# A two-helix minibinder against ATP synthase subunit F

The starting design is a 66-residue minibinder that lays two helices across a largely hydrophobic face of archaeal A-type ATP synthase subunit F.

Target sequence: MSLEIAVIGDDDFTLGFKLAGVKKSFDIKKTGIREAIANKDIGILIANDKDVQALPPHMQEQVRNSVSPVAVVISEDGGAEENLRKLIKKSIGVDLKK

Starting design: SKAKKILNKIKKYEKQAFLELIELVKKYIDSEDIEEFKEKIKKFNKRVKKRLKKLYKELLKELLKS

Backbone model:
């Protein structure tokens, strides 16, 4: 029974998936991605990129590479500046926010 | 500026990809073919990751020019 689709995020992120018919939805404020990805009843987990980026780097890799559940990490809006800052940090080894 | 135009391309693509994912999920719920859906999701995931990585690389390259 690992064939269910689940979505995790805030209300704005999850709304479109719920309207499309996804029945299993997790509120990111109540359930962490770590807990959701450990759930063996879920075959596919859809998560907001901003919520994944809030995890420790080791956990981010585990989520993005997960095959049970298959994780789909998608950004709806507002993640571009943070993604860019992280890319610059990795490229030059300096956090530009300081 | 060119950097701002590339950033706007990224934002537009992210919205496009988000809407495309919703449509894929909707099609799965209608068809109930989980194996086909898993394959489509894996291809979608790979395509989006590649395109975003390329766009962010272009943006970084443009920012480092100046």
């Amino acid at each position: 029974m690992s064939l269910e689709i689940a979505v995790i995020g805030d209300d704005d992120f999850t709304l479109g998936f719920k309207l499309a018919g996804v029945k299993k939805s997790f509120d990111i404020k109540k359930t962490g991605i770590r807990e959701a990805i450990a759930n063996k009843d879920i075959g596919i987990l859809i998560a907001n990129d901003k919520d994944v980026q809030a995890l420790p780097p080791h956990m981010q890799e585990q989520v993005r590479n997960s095959v049970s559940p298959v994780a789909v990490v998608i950004s709806e809006d507002g993640g571009a500046e943070e993604n860019l800052r992280k890319l610059i940090k990795k490229s030059i080894g300096v956090d530009l926010k300081k | 500026s060119k950097a701002k135009k590339i950033l706007n391309k990224i934002k537009k693509y992210e919205k496009q990809a988000f809407l495309e994912l919703i449509e894929l999920v909707k099609k799965y719920i209608d068809s109930e073919d989980i194996e086909e859906f898993k394959e489509k999701i894996k291809k979608f995931n790979k395509r989006v990751k590649k395109r975003l990585k390329k766009l962010y690389k272009e943006l970084l390259k443009e920012l480092l020019k100046s």

Binder helix 1 runs over the target's helix around F17. Helix 2 crosses the target's strands at I44 and V72, then reaches the target helix bearing L84, L87 and I88. All structures and outcomes here are computed predictions, untested by experiment. Every mutation is in the binder, and each mutant is compared with the parent sequence, the best design up to that point.

## The F17 patch and neighbouring strands

What does F18T do? It is predicted to weaken binding. Binder F18 rests against target F13, F17, I74 and E76, whereas the mutant cannot be placed reliably. A small, polar threonine probably covers this patch poorly.

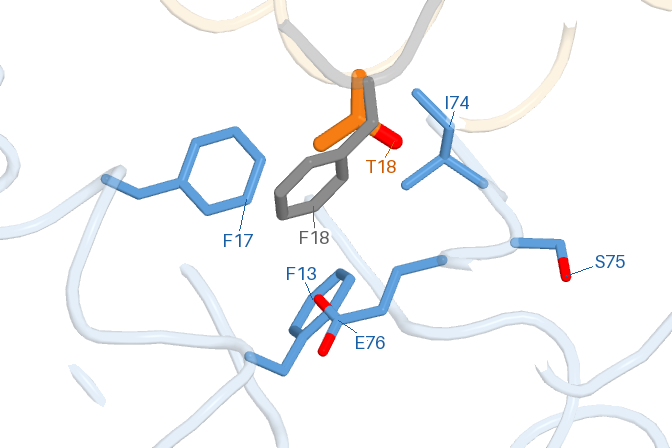
F18T beside target F13, F17, I74 and E76, with the old side chain gray, the new one orange and target residues blue. Here and below, any dashes link polar atoms that lie close in one sampled model; a bond that most other predictions lack is treated as absent in the text.

How does I29L fare? Predicted binding is essentially unchanged. Leucine meets target G21 and V22 just as isoleucine does, and binder F37 picks up target L3. This loop seems to accept either shape, and the parent sequence stays.

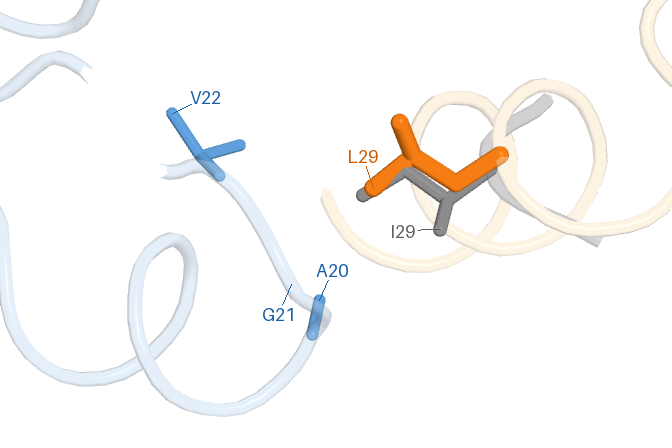
I29L near target A20, G21 and V22.

And F18L? This mutant is expected to be a weaker binder, and its position on the target is uncertain. Leucine is hydrophobic, but in this sequence it apparently cannot replace the ring lying against target F13 and F17.

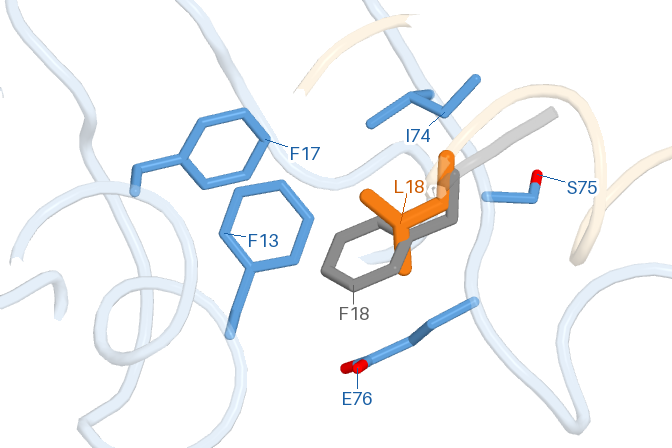
F18L with target F13, F17, I74 and E76.

What happens when K38A and N45Y come together? Predicted binding is reduced, with no dependable binding mode. In the parent sequence, K38 leans on target I44, while N45 touches target V72 and hydrogen-bonds to the backbone of A71. Alanine shortens one side chain and tyrosine greatly enlarges the other, so either could be responsible.

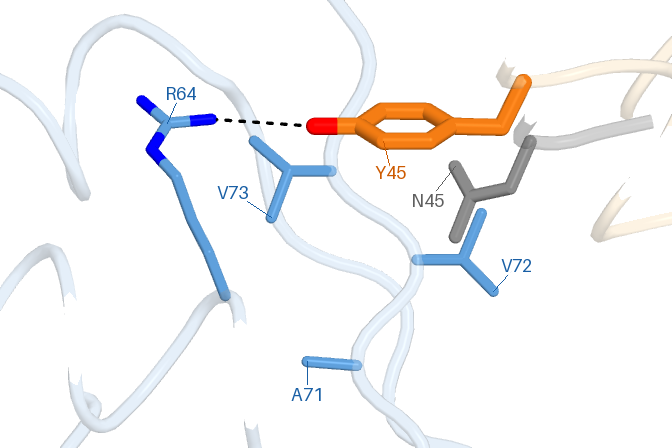
N45Y beside target R64, A71, V72 and V73.

Where does F18N lead? It is expected to hurt, and the mutant has no convincing placement. A polar amide is probably a poor partner for target F13, F17 and I74, so F18 remains.

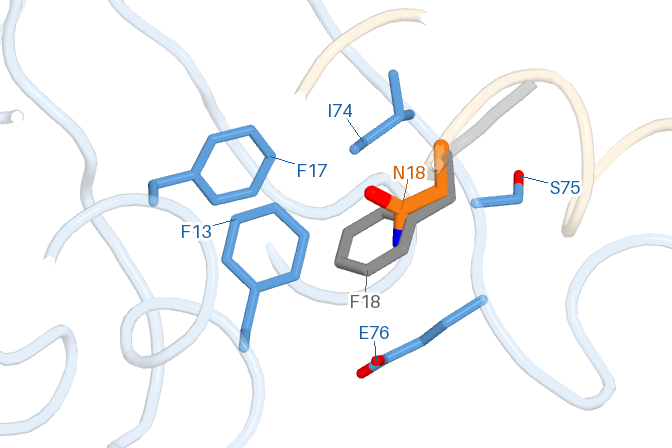
F18N facing target F13, F17, I74 and E76.

## Across the centre of the interface

What comes of Y28L with I41L? The pair is predicted to weaken binding greatly, leaving the arrangement of the complex in doubt. Binder Y28 normally lies on target I5, and I41 on target V72. Both replacements are hydrophobic, which points toward size or shape, though this mutant cannot say at which position.

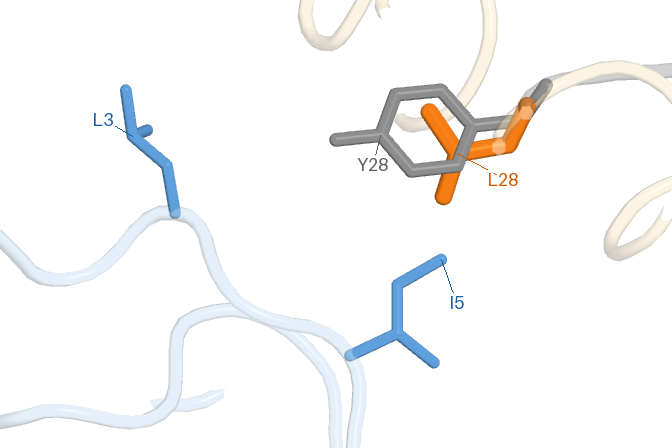
Y28L near target L3 and I5, with the mutant overlaid on the earlier design's pose.

What is the effect of F37Y? Predicted binding is reduced, and no trustworthy complex emerges. Binder F37 sits against target I5 and I44, whose side chains offer a hydroxyl nothing to bond with. Burying that polar group may be the cost.

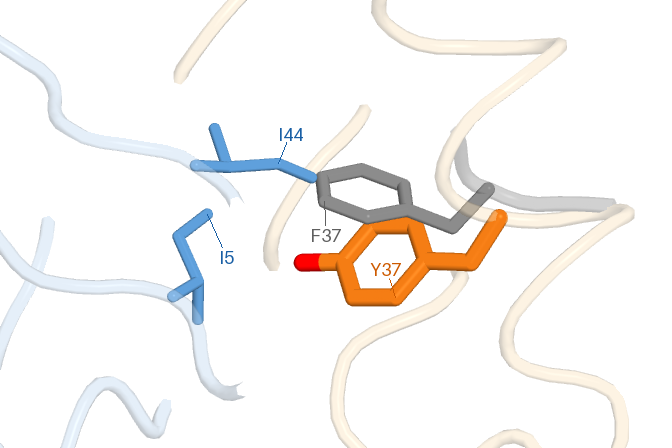
F37Y against target I5 and I44.

How about F18Y together with K38L? This mutant is expected to be a stronger binder and becomes the parent sequence. Y18 keeps phenylalanine's contacts and adds a hydrogen bond to the backbone of target F13. L38 meets target I44 as lysine did, but without a charge. Binder F37 also gains target L3, and F44 gains target V72. Both mutations make chemical sense, and the credit cannot be divided.

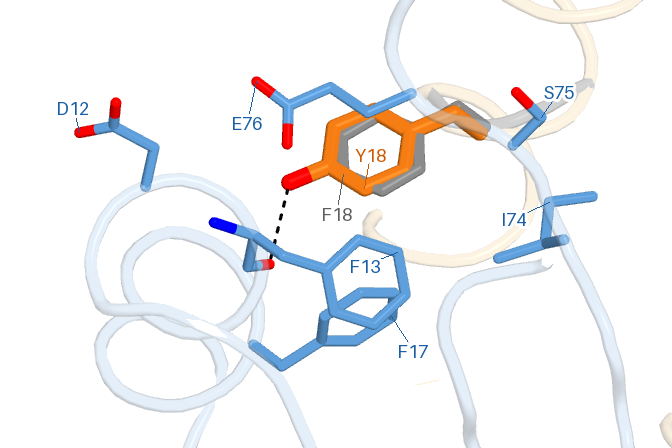
F18Y among target F13, F17, I74 and E76.

What does I41L do alone? It leaves predicted binding about the same and is not kept. Leucine settles against target I44 and V72, which isoleucine only grazes in this parent sequence. However, binder F44 loses target V72, and N45 loses its bond to target A71. This tolerance suggests that Y28L drove the earlier pair's loss, although the parent sequence has since changed.

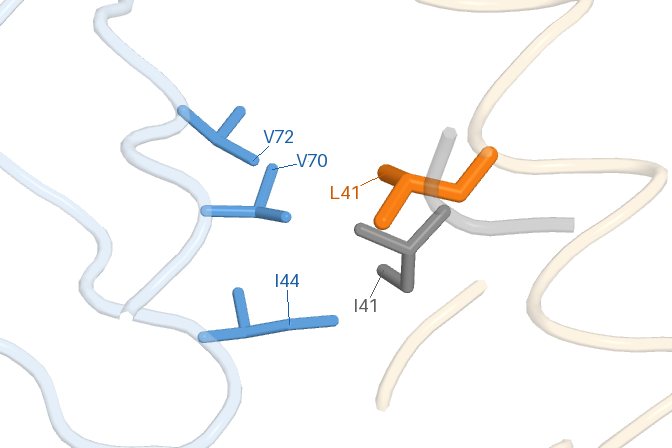
I41L beside target I44, V70 and V72.

## The rim and the length of helix 2

What follows from E14K? It is predicted to weaken binding. Both side chains touch target S75, so the contacts do not explain the difference. The reversed charge may suit these surroundings less well.

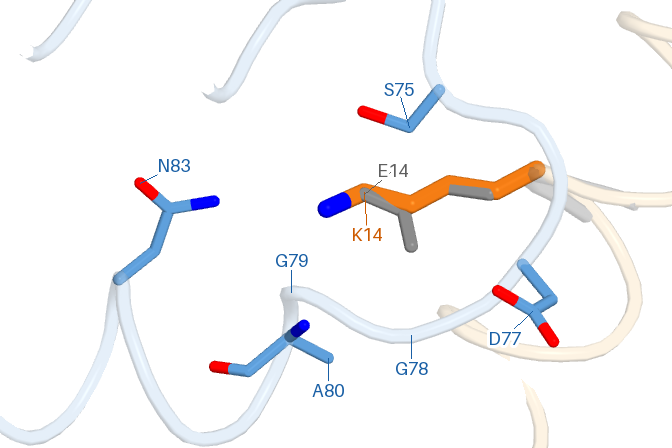
E14K near target S75, D77 and A80.

Does L64F make a difference? Predicted binding hardly moves, and leucine stays. The ring trades target I92 for I88 and S91, apparently exchanging one contact surface for a comparable one.

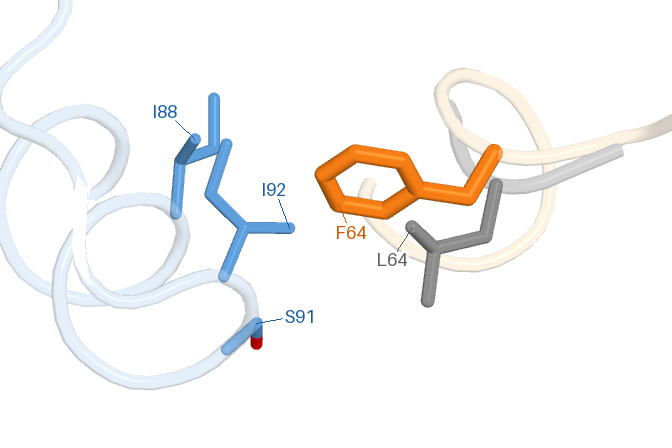
L64F with target I88, S91 and I92.

And I34F? It is expected to help, and it is carried forward. Isoleucine touches target S2 and L3, while phenylalanine spans L3, E4, G43 and I44. The broader ring plausibly bridges these two stretches of the target. Elsewhere, binder L7 gains target L84, while binder E14, F37 and L60 let go of target S75, L3 and L87, respectively.

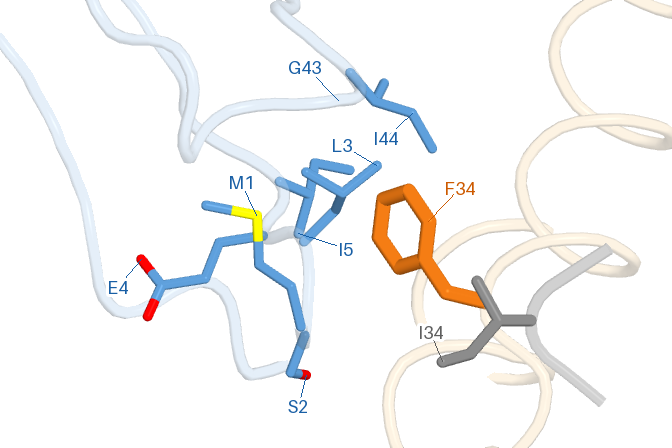
I34F amid target S2, L3, E4, G43 and I44.

How does E14F turn out? Predicted binding is sharply reduced, and the mutant finds no reliable position. Binder E14 now lies against target A80, near a polar loop that may accommodate a rigid ring poorly. Of the three residues tried here, the predictions prefer glutamate.

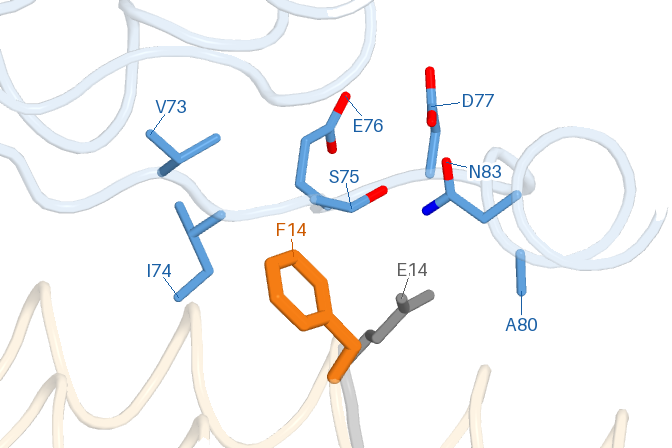
E14F near target S75, E76, D77 and A80, with the mutant overlaid on the earlier design's pose.

What about L60K? This mutant is expected to be a much weaker binder. Leucine touches target S91 and L96, whereas lysine lies on L87, probably bringing charge onto a surface that favors hydrocarbon. Distant contacts shift too: binder Y28 engages target L3 and I5, but F34 loses target E4 and G43, and L38 loses target I44.

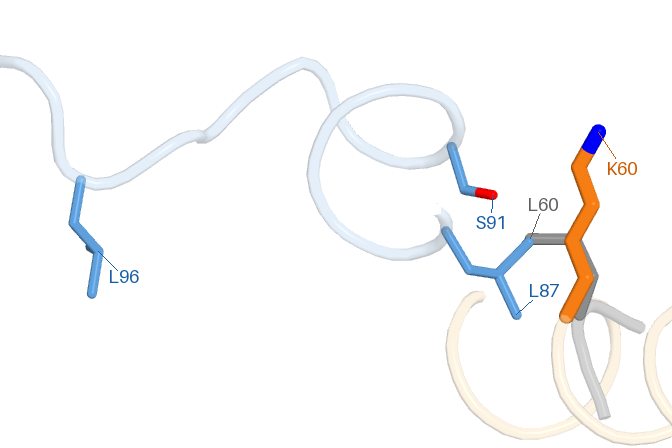
L60K beside target L87, S91 and L96.

What results from pairing I41F with N45D? Together they are predicted to weaken binding severely. The ring at 41 meets target V72 instead of I44, and D45 loses both V72 and the hydrogen bond to the backbone of target A71. Aspartate lacks asparagine's side-chain hydrogen-bond donor, and phenylalanine may crowd the strands. Their separate effects are unknown.

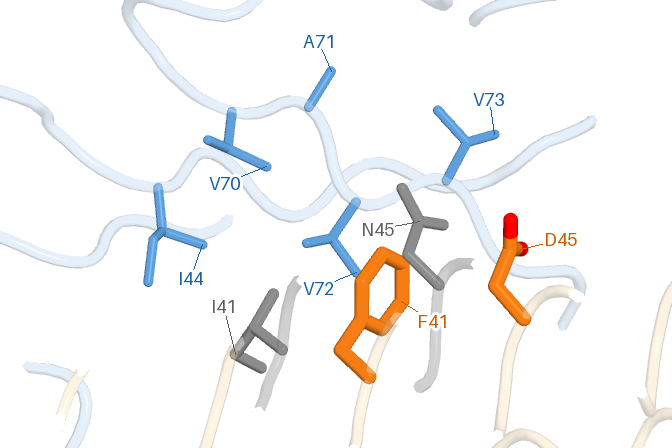
I41F and N45D over target I44, V70, A71, V72 and V73.

Where does K49N take the design? Predicted binding is improved, making this the new parent sequence. Yet lysine's hydrogen bond to the backbone of target R64 disappears, and asparagine makes no lasting target contact. Binder L60 regains target L87, while L7 loses target L84. These contacts give no clear reason for the gain.

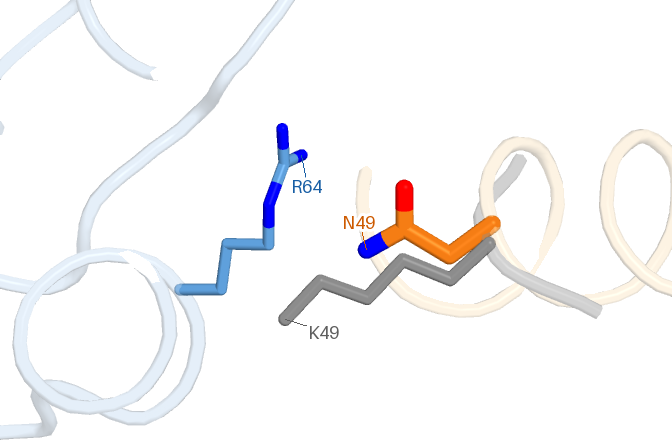
K49N near target R64.

## The contact faces of both helices

What do Y18I and I22L do together? Predicted binding is about level, and neither is kept. I18 holds target I74 and E76 but gives up F13, F17 and the backbone hydrogen bond. L22 preserves the contacts with target G16 and F17, while binder L21 gains target V72 and V25 loses target F17. A ring at 18 thus seems dispensable in this setting, perhaps because of L22 or the mutations already adopted.

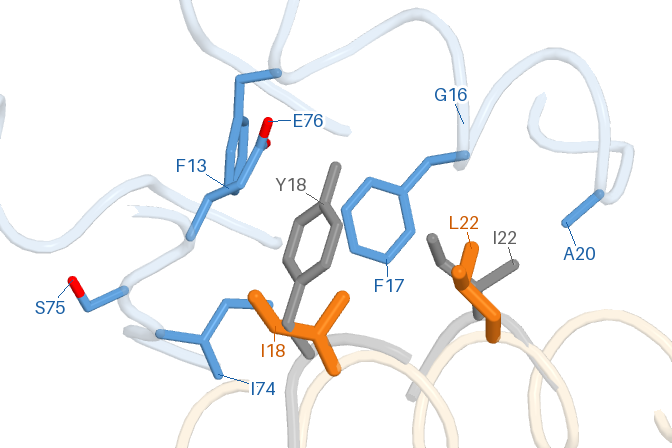
Y18I and I22L around target F13, G16, F17, I74 and E76.

How does I29V compare? Predicted binding is effectively unchanged, so isoleucine remains. The shorter valine keeps target G21 but loses V22, and binder L21 picks up target V72. The exact aliphatic side chain again seems to matter little.

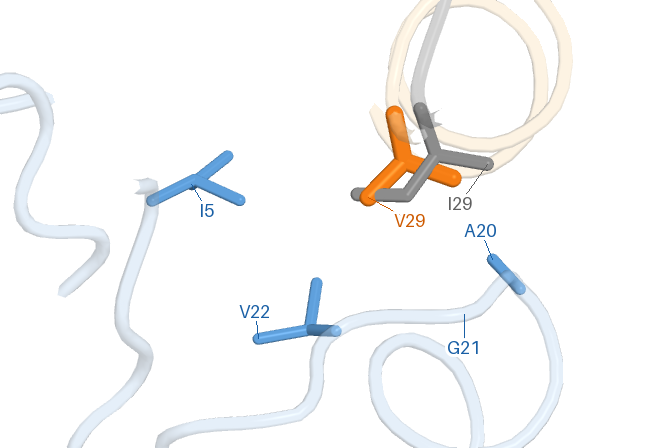
I29V beside target A20, G21 and V22.

What does L60E bring? It is expected to hurt. Glutamate keeps target L87 and forms a salt bridge with target K90, but gives up leucine's contacts with I88 and S91. Binder L63 loses target L84 as L7 gains it. With both charges disfavored at 60, hydrophobic coverage appears to matter more than an ion pair.

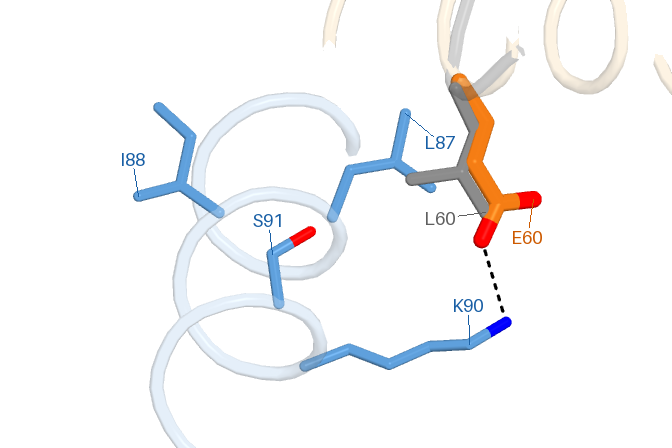
L60E with target L87, I88, K90 and S91.

## The whole interface

The best design carries F18Y, I34F, K38L and K49N. It is predicted to bind far more strongly than the starting design, and its interface is modelled with confidence.

Final design: SKAKKILNKIKKYEKQAYLELIELVKKYIDSEDFEEFLEKIKKFNKRVNKRLKKLYKELLKELLKS

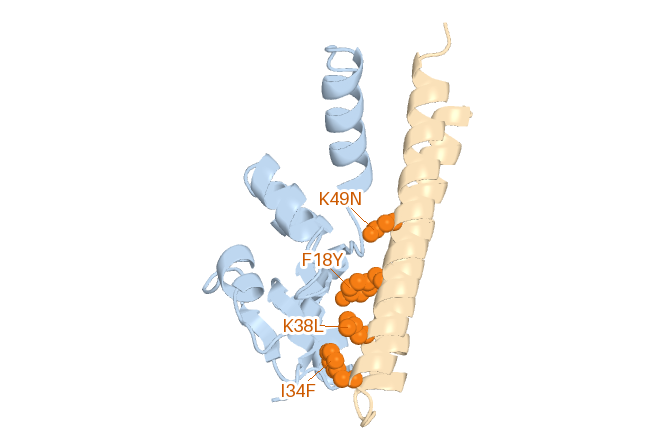
The final complex, with the target pale blue, the binder pale orange and side chains that differ from the start as orange spheres.

So what does this target want? The predictions favor broad hydrophobic coverage with a few well-placed polar groups. On the target's F13 and F17 patch, they favor tyrosine at binder position 18, adopted alongside leucine at 38, which covers target I44. Threonine, leucine and asparagine at 18 each fall short of phenylalanine, though isoleucine paired with L22 is tolerated in a later parent sequence.

Around target L3, I5 and I44, the predictions favor phenylalanine at binder positions 34 and 37, with no hydroxyl on the latter. They prefer leucine at 60 against target L87 and I88, glutamate at 14, and asparagine over lysine at 49. Paired mutations suggest, less firmly, keeping binder Y28 and N45, the latter for its bond to the target's backbone. There is some latitude among the hydrophobic residues tried at binder positions 29 and 64, and between isoleucine and leucine at 41. The predictions argue most clearly against charge at 60, an aromatic ring or lysine at 14, and the pairs Y28L with I41L and I41F with N45D.